# Fitting a minibinder to a plasmid stabilization protein

A phenylalanine stands out on the helical face of the target, a bacterial plasmid stabilization system protein. Its aromatic ring offers a broad nonpolar surface at a site that otherwise mixes aliphatic side chains, tyrosines and polar or charged groups.

Target sequence: MAYKIIISPIAIQNIDNAVAYYTEEVNKKVAFDFLNDYKKTYKDLQKNPFYPFHDNNYRYLPFKKFPFIAFFLVDESSKTVFLNAVFNSHQNPDKIEKL

Starting minibinder, 94 residues: SQAEADQKEIDETIEVLIRIIKGLQKAHRALIKNPKDKKVRKDARKALKKLKKQTAKTYKKAAKNDKVINDPVVALLFTLAARFITAIEKLLAQ

In silico complex, binder last:
């Protein structure tokens, strides 16, 4: 049974920033590939979201190709994943504490 | 095959939406930087009108095919476009 995904305003902004960065600083093909990597992560969360916790009570799942990590919570009673952030794994980890 | 045709339509929709979002981001950034400038506000209104129309047209086409409109990336990009449109409208209302 697949989980429903709800994406926070913070996560939406994180993904927008990544798409804008790759479009402007590399090319549209790389931005497209980033979005496909997001899609793979999305589908993995729908199938089985019970990935390990990070220090801040959020679970996390690294993207397969790009240096980004999805941070999320799972509500088993509603079968819903709350995708709270998508952070670049090379950036300041203090951003996770503000979720 | 139908699966190949659906994927081609998904990819085309994503390409259109990336262009729309780039335009919305540009208008939004310009308004944040110079929110009271008459020329900046005029340019943002023009861009918003055009990009809202393009977003609505793209959505209407995508909605004809559940494989396209329900694709996780397509859904994400429509949500992002809607959020930028709302943000720009709020700035222009000030």
């Amino acid at each position: 049974m697949a989980y429903k995904i709800i994406i926070s305003p913070i996560a939406i902004q994180n993904i927008d920033n990544a798409v804008a960065y790759y479009t402007e600083e590399v090319n549209k093909k790389v931005a497209f590939d980033f979005l496909n990597d997001y899609k793979k992560t999305y589908k993995d969360l729908q199938k089985n979201p019970f990935y390990p916790f990070h220090d801040n009570n959020y679970r996390y799942l690294p993207f397969k190709k790009f240096p980004f990590i999805a941070f999320f919570l799972v509500d088993e009673s509603s079968k819903t994943v709350f995708l709270n952030a998508v952070f670049n794994s090379h950036q300041n980890p203090d951003k996770i504490e503000k979720l | 095959s139908q699966a190949e045709a659906d994927q081609k339509e998904i990819d085309e929709t994503i390409e259109v939406l990336i262009r729309i979002i780039k335009g919305l981001q540009k208008a939004h950034r310009a308004l944040i930087k110079n929110p009271k400038d008459k020329k900046v506000r005029k340019d943002a209104r023009k861009a918003l009108k055009k990009l809202k129309k393009q977003t609505a047209k793209t959505y209407k086409k995508a909605a004809k095919n559940d494989k396209v409109i329900n694709d996780p990336v397509v859904a994400l990009l429509f949500t992002l476009a809607a959020r930028f449109i709302t943000a720009i409208e709020k700035l222009l209302a000030q």

All structures and outcomes here come from computational prediction, and none from laboratory measurement.

The binder meets the target mainly through two helices. On helix 1, Asp11 and Ile14 rest against that phenylalanine, target Phe32, while Gln25 hydrogen-bonds to target Asp16. On helix 4, Pro72, Val73, Leu76, Leu80, Arg83 and Phe84 cover a strip running from target Tyr42 and Lys39 to Ile12 and Asp16. Each mutant is built on the best design so far, the incumbent, and compared with it.

## E15L

Replacing Glu15 on binder helix 1 with leucine is computed to be favorable. The glutamate has no lasting partner, whereas leucine lies against target Phe32. Binder Ile18 also gains contact with target Ala31 and Phe32, although binder Arg83 leaves target Pro9. A nonpolar side chain probably helps complete a hydrophobic cluster around the ring. This mutant becomes the incumbent.

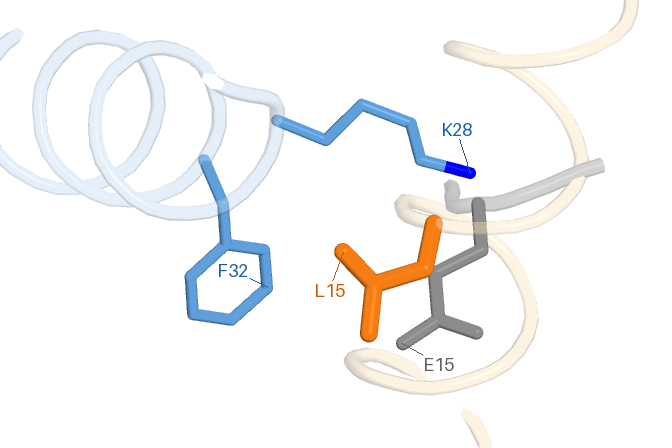
E15L with target Lys28 and Phe32, showing the old side chain in gray, the new one in orange and target residues in blue. These views use one predicted model apiece and draw its polar contacts as dashes; the discussion ignores those that don't recur across predictions.

## L77M

With methionine in place of Leu77 on helix 4, the mutant scores below the incumbent. Both side chains touch target Leu35, but binder Ile18 loses its contact with target Ala31. The longer, more flexible methionine may subtly change how the helices settle on the target. Leu77 stays.

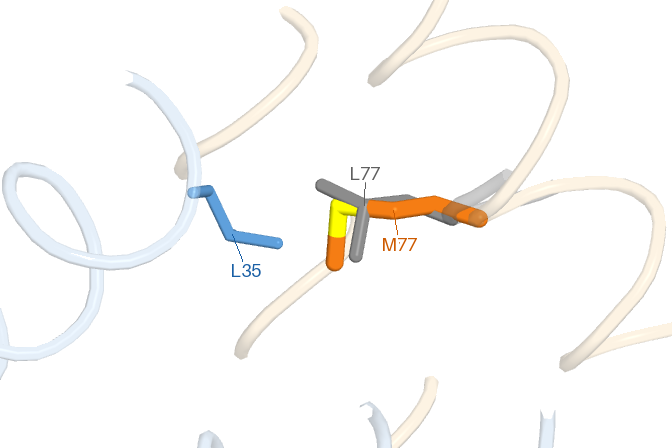
L77M beside target Leu35.

## A3E

Changing Ala3 to glutamate, near the start of helix 1, is predicted to be tolerated, with no gain. Neither residue engages the target in a sustained way, so the added charge presumably lies too far away to matter. The incumbent keeps alanine.

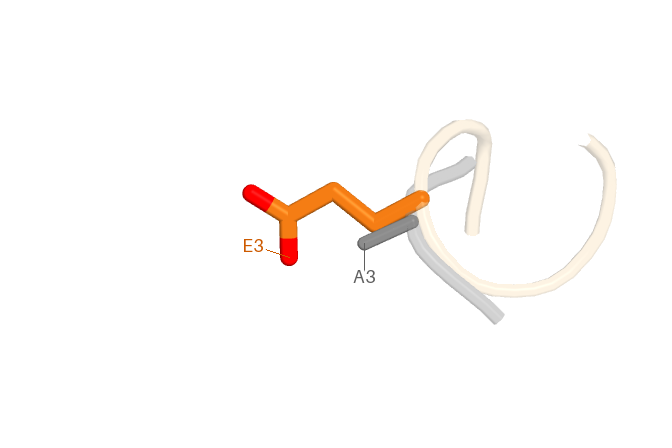
A3E, with no target residue near enough to draw.

## I21M

The helix 1 mutant with methionine for Ile21 scores about level with the incumbent. Each side chain only grazes target Asp16, suggesting that this nonpolar exchange has little interface to alter. It is not carried forward.

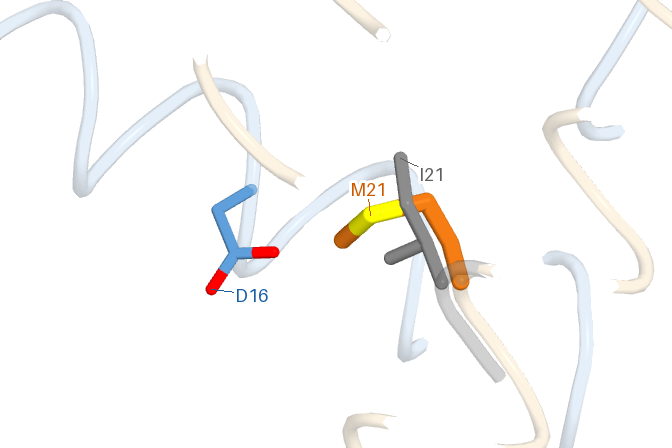
I21M next to target Asp16.

## K22S

Serine in place of Lys22 on helix 1 outperforms the incumbent in silico by a wide margin. Lysine leans on target Thr23, while serine hardly reaches it, so added contact cannot explain the gain. One possibility is that the long, charged side chain is costly to accommodate here and a small polar one relieves that cost. K22S joins E15L in the incumbent.

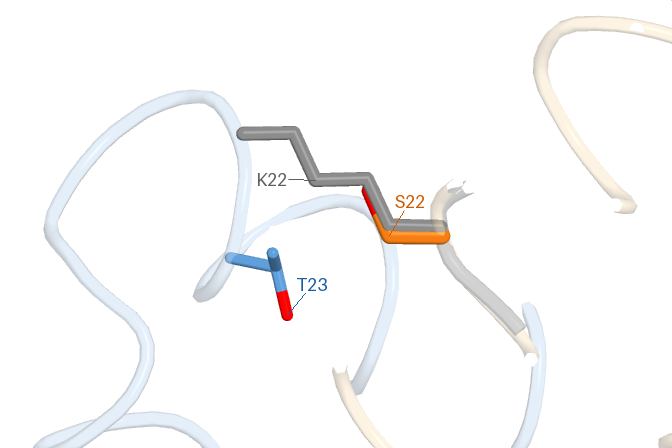
K22S alongside target Thr23.

## R29Y

Exchanging Arg29 on helix 1 for tyrosine is predicted to be severely damaging. Arginine forms a salt bridge with target Glu24, and a neutral ring cannot reproduce that charge pair. The mutant has no reliably modelled placement on the target, however, so its contacts cannot tell us whether lost charge or rigid bulk is responsible. Arg29 remains.

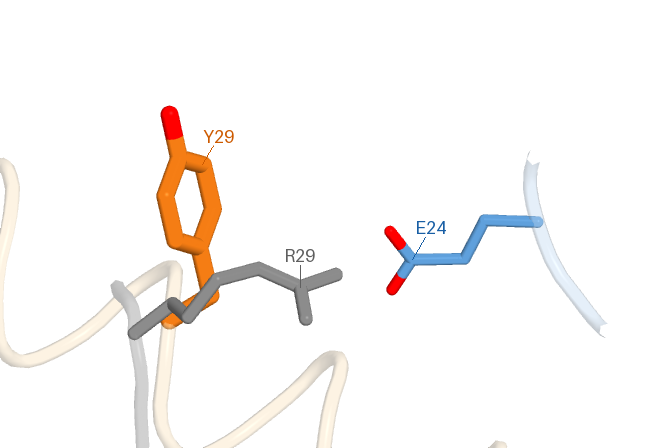
R29Y with target Glu24.

## L80W

Tryptophan at binder position 80, replacing leucine on helix 4, scores far below the incumbent. It touches target Ile12 and Asp16 just as leucine does, but binder Arg83 loses its contact with Ile12. The large indole may crowd this part of the interface and disturb its neighbors. The mutation is dropped.

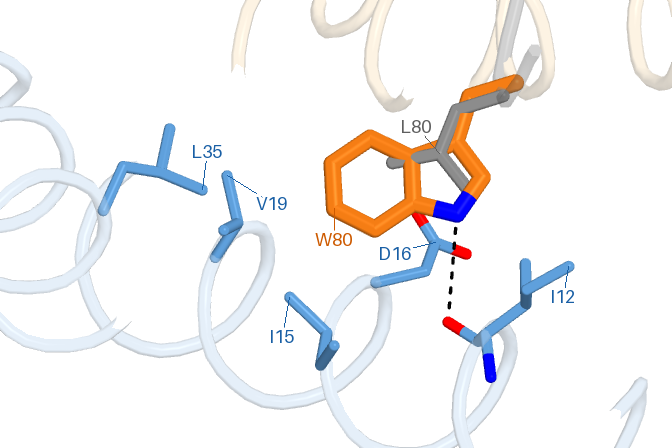
L80W among target Ile12, Ile15, Asp16, Val19 and Leu35.

## L76I

Turning Leu76 on helix 4 into its isomer, isoleucine, is computed to be unfavorable. Leucine spans target Ile15 and Tyr38, while isoleucine retains only Ile15. Binder Asp71, in the loop before the helix, gains packing against target Lys39. Moving the branch toward the backbone changes the side chain's reach, though that alone does not establish the cause. Leu76 is retained.

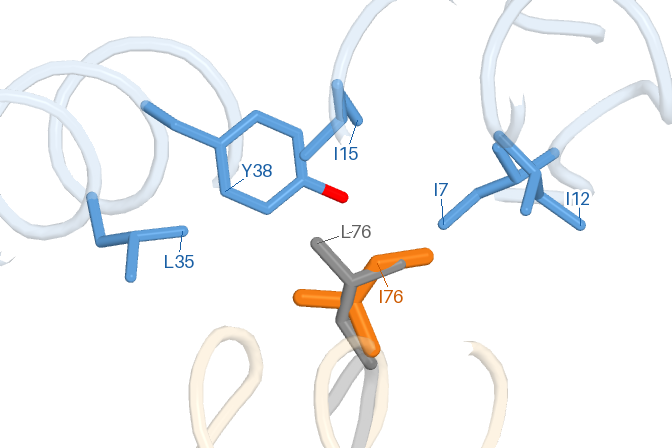
L76I amid target Ile7, Ile12, Ile15, Leu35 and Tyr38.

## P72W

The mutant carrying tryptophan for Pro72, at the start of helix 4, is greatly inferior by the score. Proline nestles against target Lys39 and Tyr42, whereas no trustworthy bound arrangement emerges for the mutant. Proline is compact and suits the first turn of a helix, so either excess bulk or lost backbone restraint could be at fault. The incumbent stands.

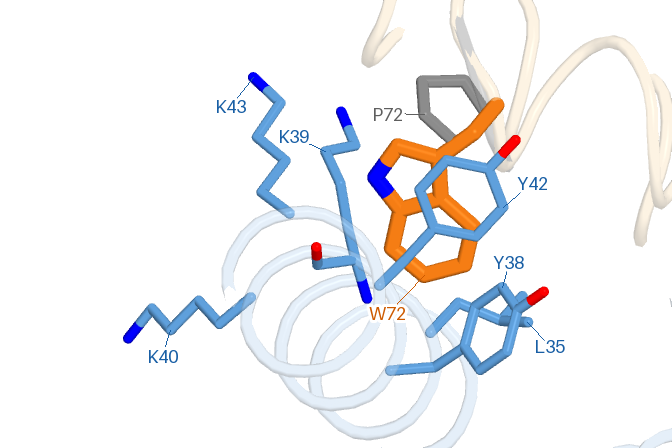
P72W laid onto the earlier design's pose, with target Leu35, Tyr38, Lys39, Lys40, Tyr42 and Lys43.

## P72F

Substituting phenylalanine for the same Pro72 underperforms badly in silico. Again the prediction cannot settle on a complex, so it is unclear what replaces proline's contacts with target Lys39 and Tyr42. The two results suggest that this position rejects aromatic side chains, but leave open whether another small residue would serve. Proline stays.

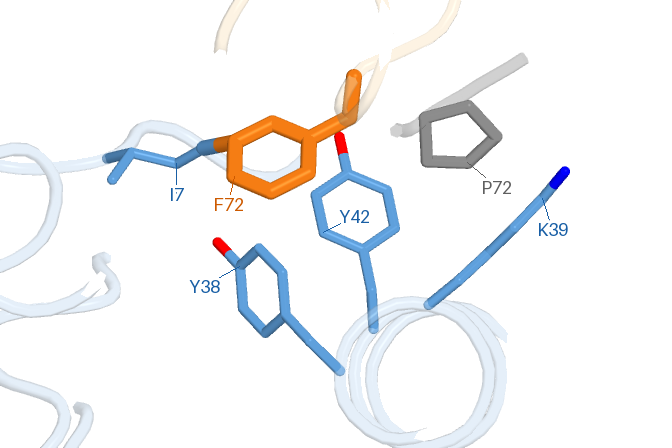
P72F near target Ile7, Tyr38, Lys39 and Tyr42.

## L76F

Phenylalanine for Leu76 on helix 4 is computed to be neutral. The ring keeps target Ile15, gives up Tyr38 and picks up Ile12, perhaps trading one nonpolar contact for another. Losing Tyr38 is therefore not always costly, which cautions against blaming the L76I result on that loss alone. The incumbent is unchanged.

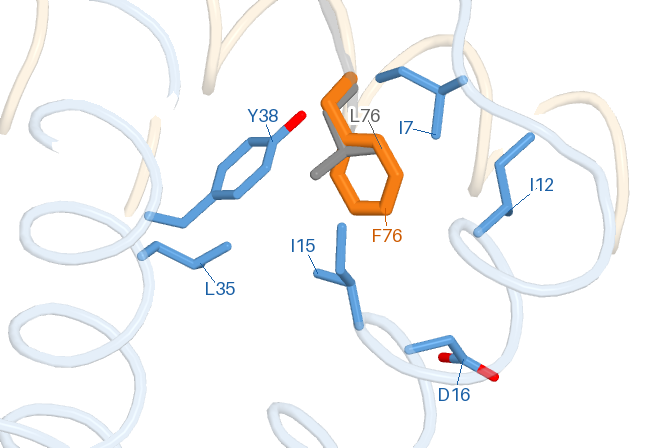
L76F with target Ile7, Ile12, Ile15, Asp16, Leu35 and Tyr38.

## F84H

Replacing Phe84 on helix 4 with histidine is predicted to be advantageous. Both rings sit against target Asp16, but histidine adds a hydrogen bond to it. A carboxylate is generally better served by a donor than by a purely nonpolar neighbor, which probably explains the gain, even as binder Pro72 loses contact with target Lys39. The incumbent now carries E15L, K22S and F84H.

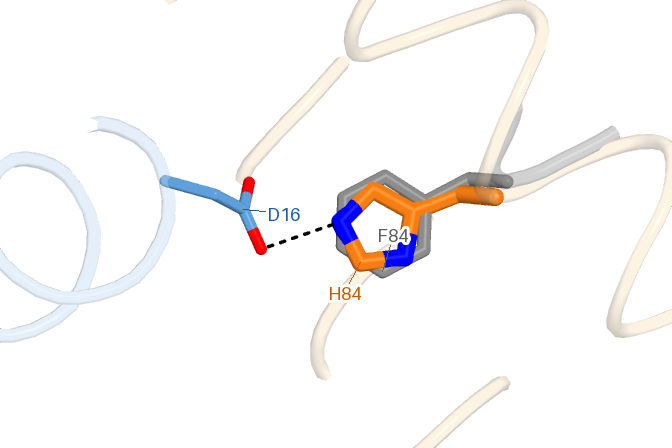
F84H beside target Asp16.

## L80I

Isoleucine in place of Leu80 leaves the score essentially unchanged. In the current incumbent, this helix 4 leucine has target Asp16 as its only steady partner, and isoleucine preserves that contact. Matching size seems to be enough here, despite the different branching. Leucine is kept.

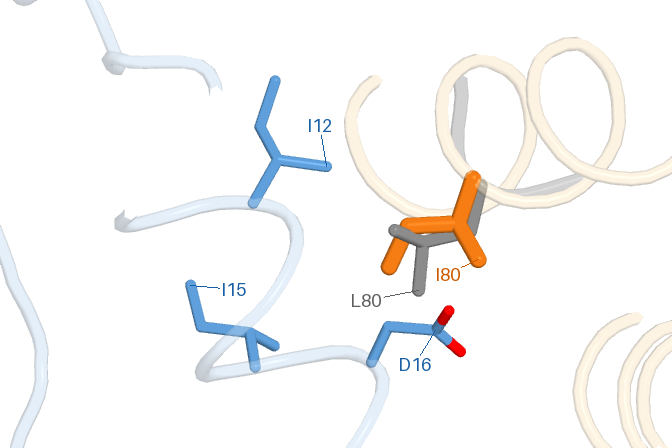
L80I facing target Ile12, Ile15 and Asp16.

## L80M

The mutant with methionine for Leu80 performs on a par with the incumbent in silico. It maintains contact with target Asp16 and also reaches Ile15, without evident benefit. Taken with isoleucine and tryptophan, this suggests room for medium-sized nonpolar side chains of several shapes, but not for a bulky double ring. The mutation is not adopted.

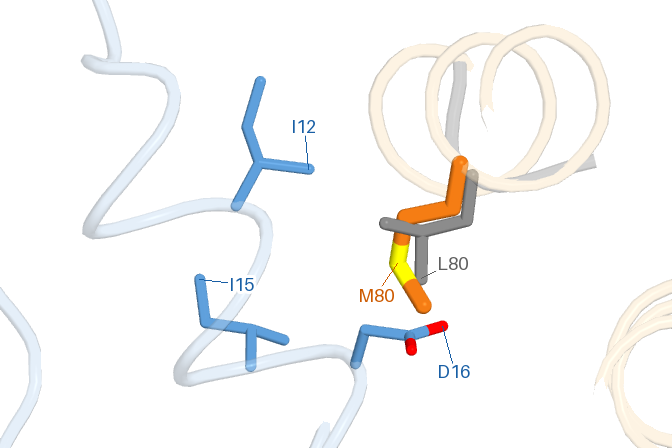
L80M with target Ile12, Ile15 and Asp16.

## L76V

Shortening Leu76 to valine is predicted to be tolerated, though no better. Valine holds target Tyr38 and lets go of Ile15. Elsewhere on helix 4, Pro72 regains target Lys39, and Thr79 and Leu80 meet target Ile12, which may compensate. Valine branches as isoleucine does, so branching alone is a poor explanation for L76I, although the incumbent has since acquired His84. Leu76 remains.

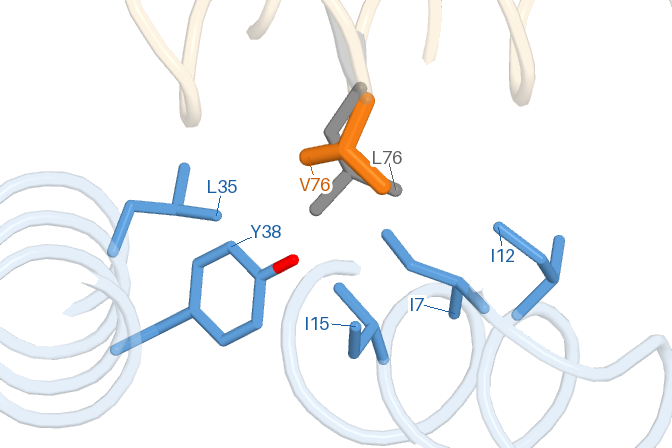
L76V among target Ile7, Ile12, Ile15, Leu35 and Tyr38.

## R29H

Histidine for Arg29 on helix 1 scores about the same as the incumbent. The salt bridge to target Glu24 disappears, and histidine finds no consistent partner. The charge pair thus looks dispensable, at least in this background, and the R29Y result more plausibly reflects tyrosine's size or shape. Arginine is retained.

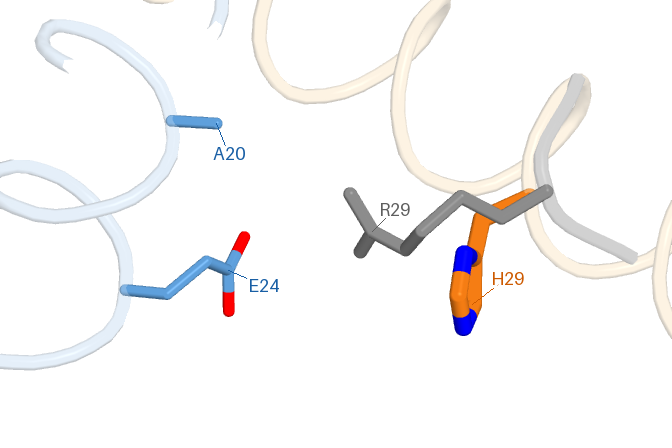
R29H near target Ala20 and Glu24.

## R83L

Swapping Arg83 on helix 4 for leucine is computed to make little difference. Arginine rests against target Ile12, while the shorter leucine merely brushes it. Neither the positive charge nor close packing appears essential at this position. The incumbent keeps Arg83.

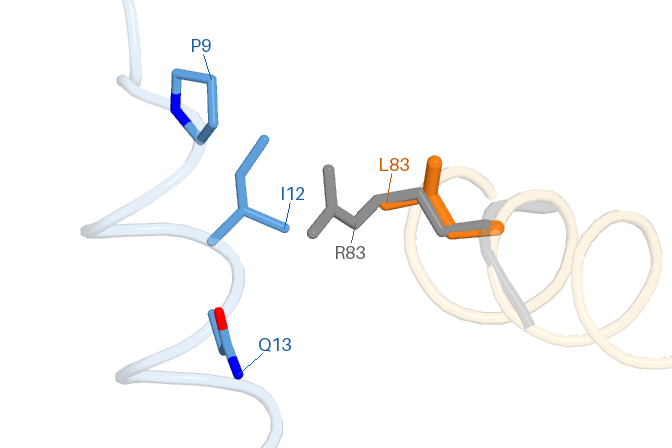
R83L alongside target Pro9, Ile12 and Gln13.

## L15F

Enlarging Leu15 on helix 1 to phenylalanine is neither superior nor inferior by the score. The ring preserves leucine's contact with target Phe32 and extends to target Lys28 and Lys29. Covering Phe32 may be what counts, with the exposed lysines adding little. Leucine stays.

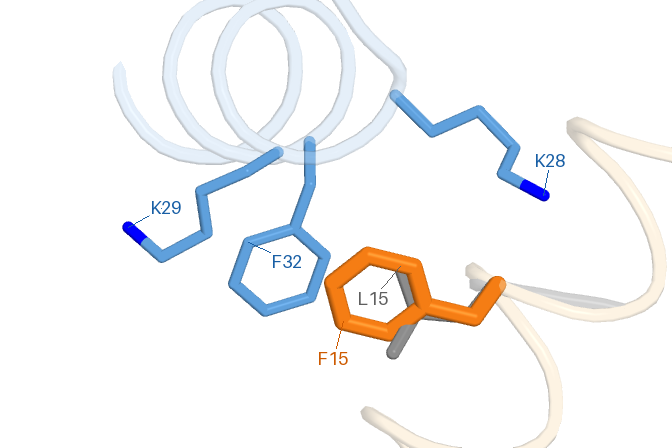
L15F with target Lys28, Lys29 and Phe32.

## What this target wants from a binder

The best design overall combines E15L, K22S and F84H. It scores far above the start, and its interface is predicted with confidence.

Final sequence: SQAEADQKEIDETILVLIRIISGLQKAHRALIKNPKDKKVRKDARKALKKLKKQTAKTYKKAAKNDKVINDPVVALLFTLAARHITAIEKLLAQ

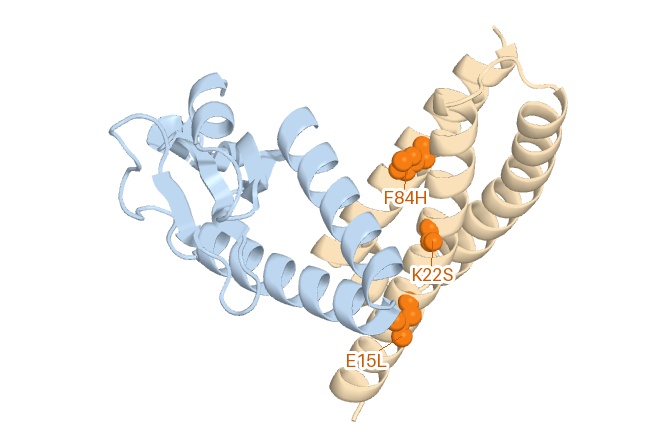
The whole final complex, with the target in pale blue, the binder in pale orange and side chains that differ from the start as orange spheres.

On binder helix 1, the predictions favor nonpolar cover for target Phe32, supplied by leucine or phenylalanine at position 15 alongside Ile14 and Ile18. They strongly prefer small, polar serine to lysine at position 22, opposite target Thr23. Around target Asp16 they favor hydrogen-bond donors, with binder His84 joining Gln25 from the other helix.

On helix 4, the predictions favor a nonpolar strip of modest bulk: Pro72 against target Tyr42, leucine over methionine at position 77 against target Leu35, and leucine, isoleucine or methionine at position 80. Position 76, near target Ile15 and Tyr38, accepts leucine, phenylalanine or valine, while isoleucine fares worse for reasons the contacts leave unclear. Binder positions 3, 21 and 83 are indifferent to the mutations tried, and position 29 accepts arginine or histidine.

The changes most strongly disfavored are tryptophan or phenylalanine at binder position 72, tryptophan at 80 and tyrosine at 29. Extra contacts alone do not reliably improve predicted binding; the predictions favor side chains whose size and polarity match the patch of target they face.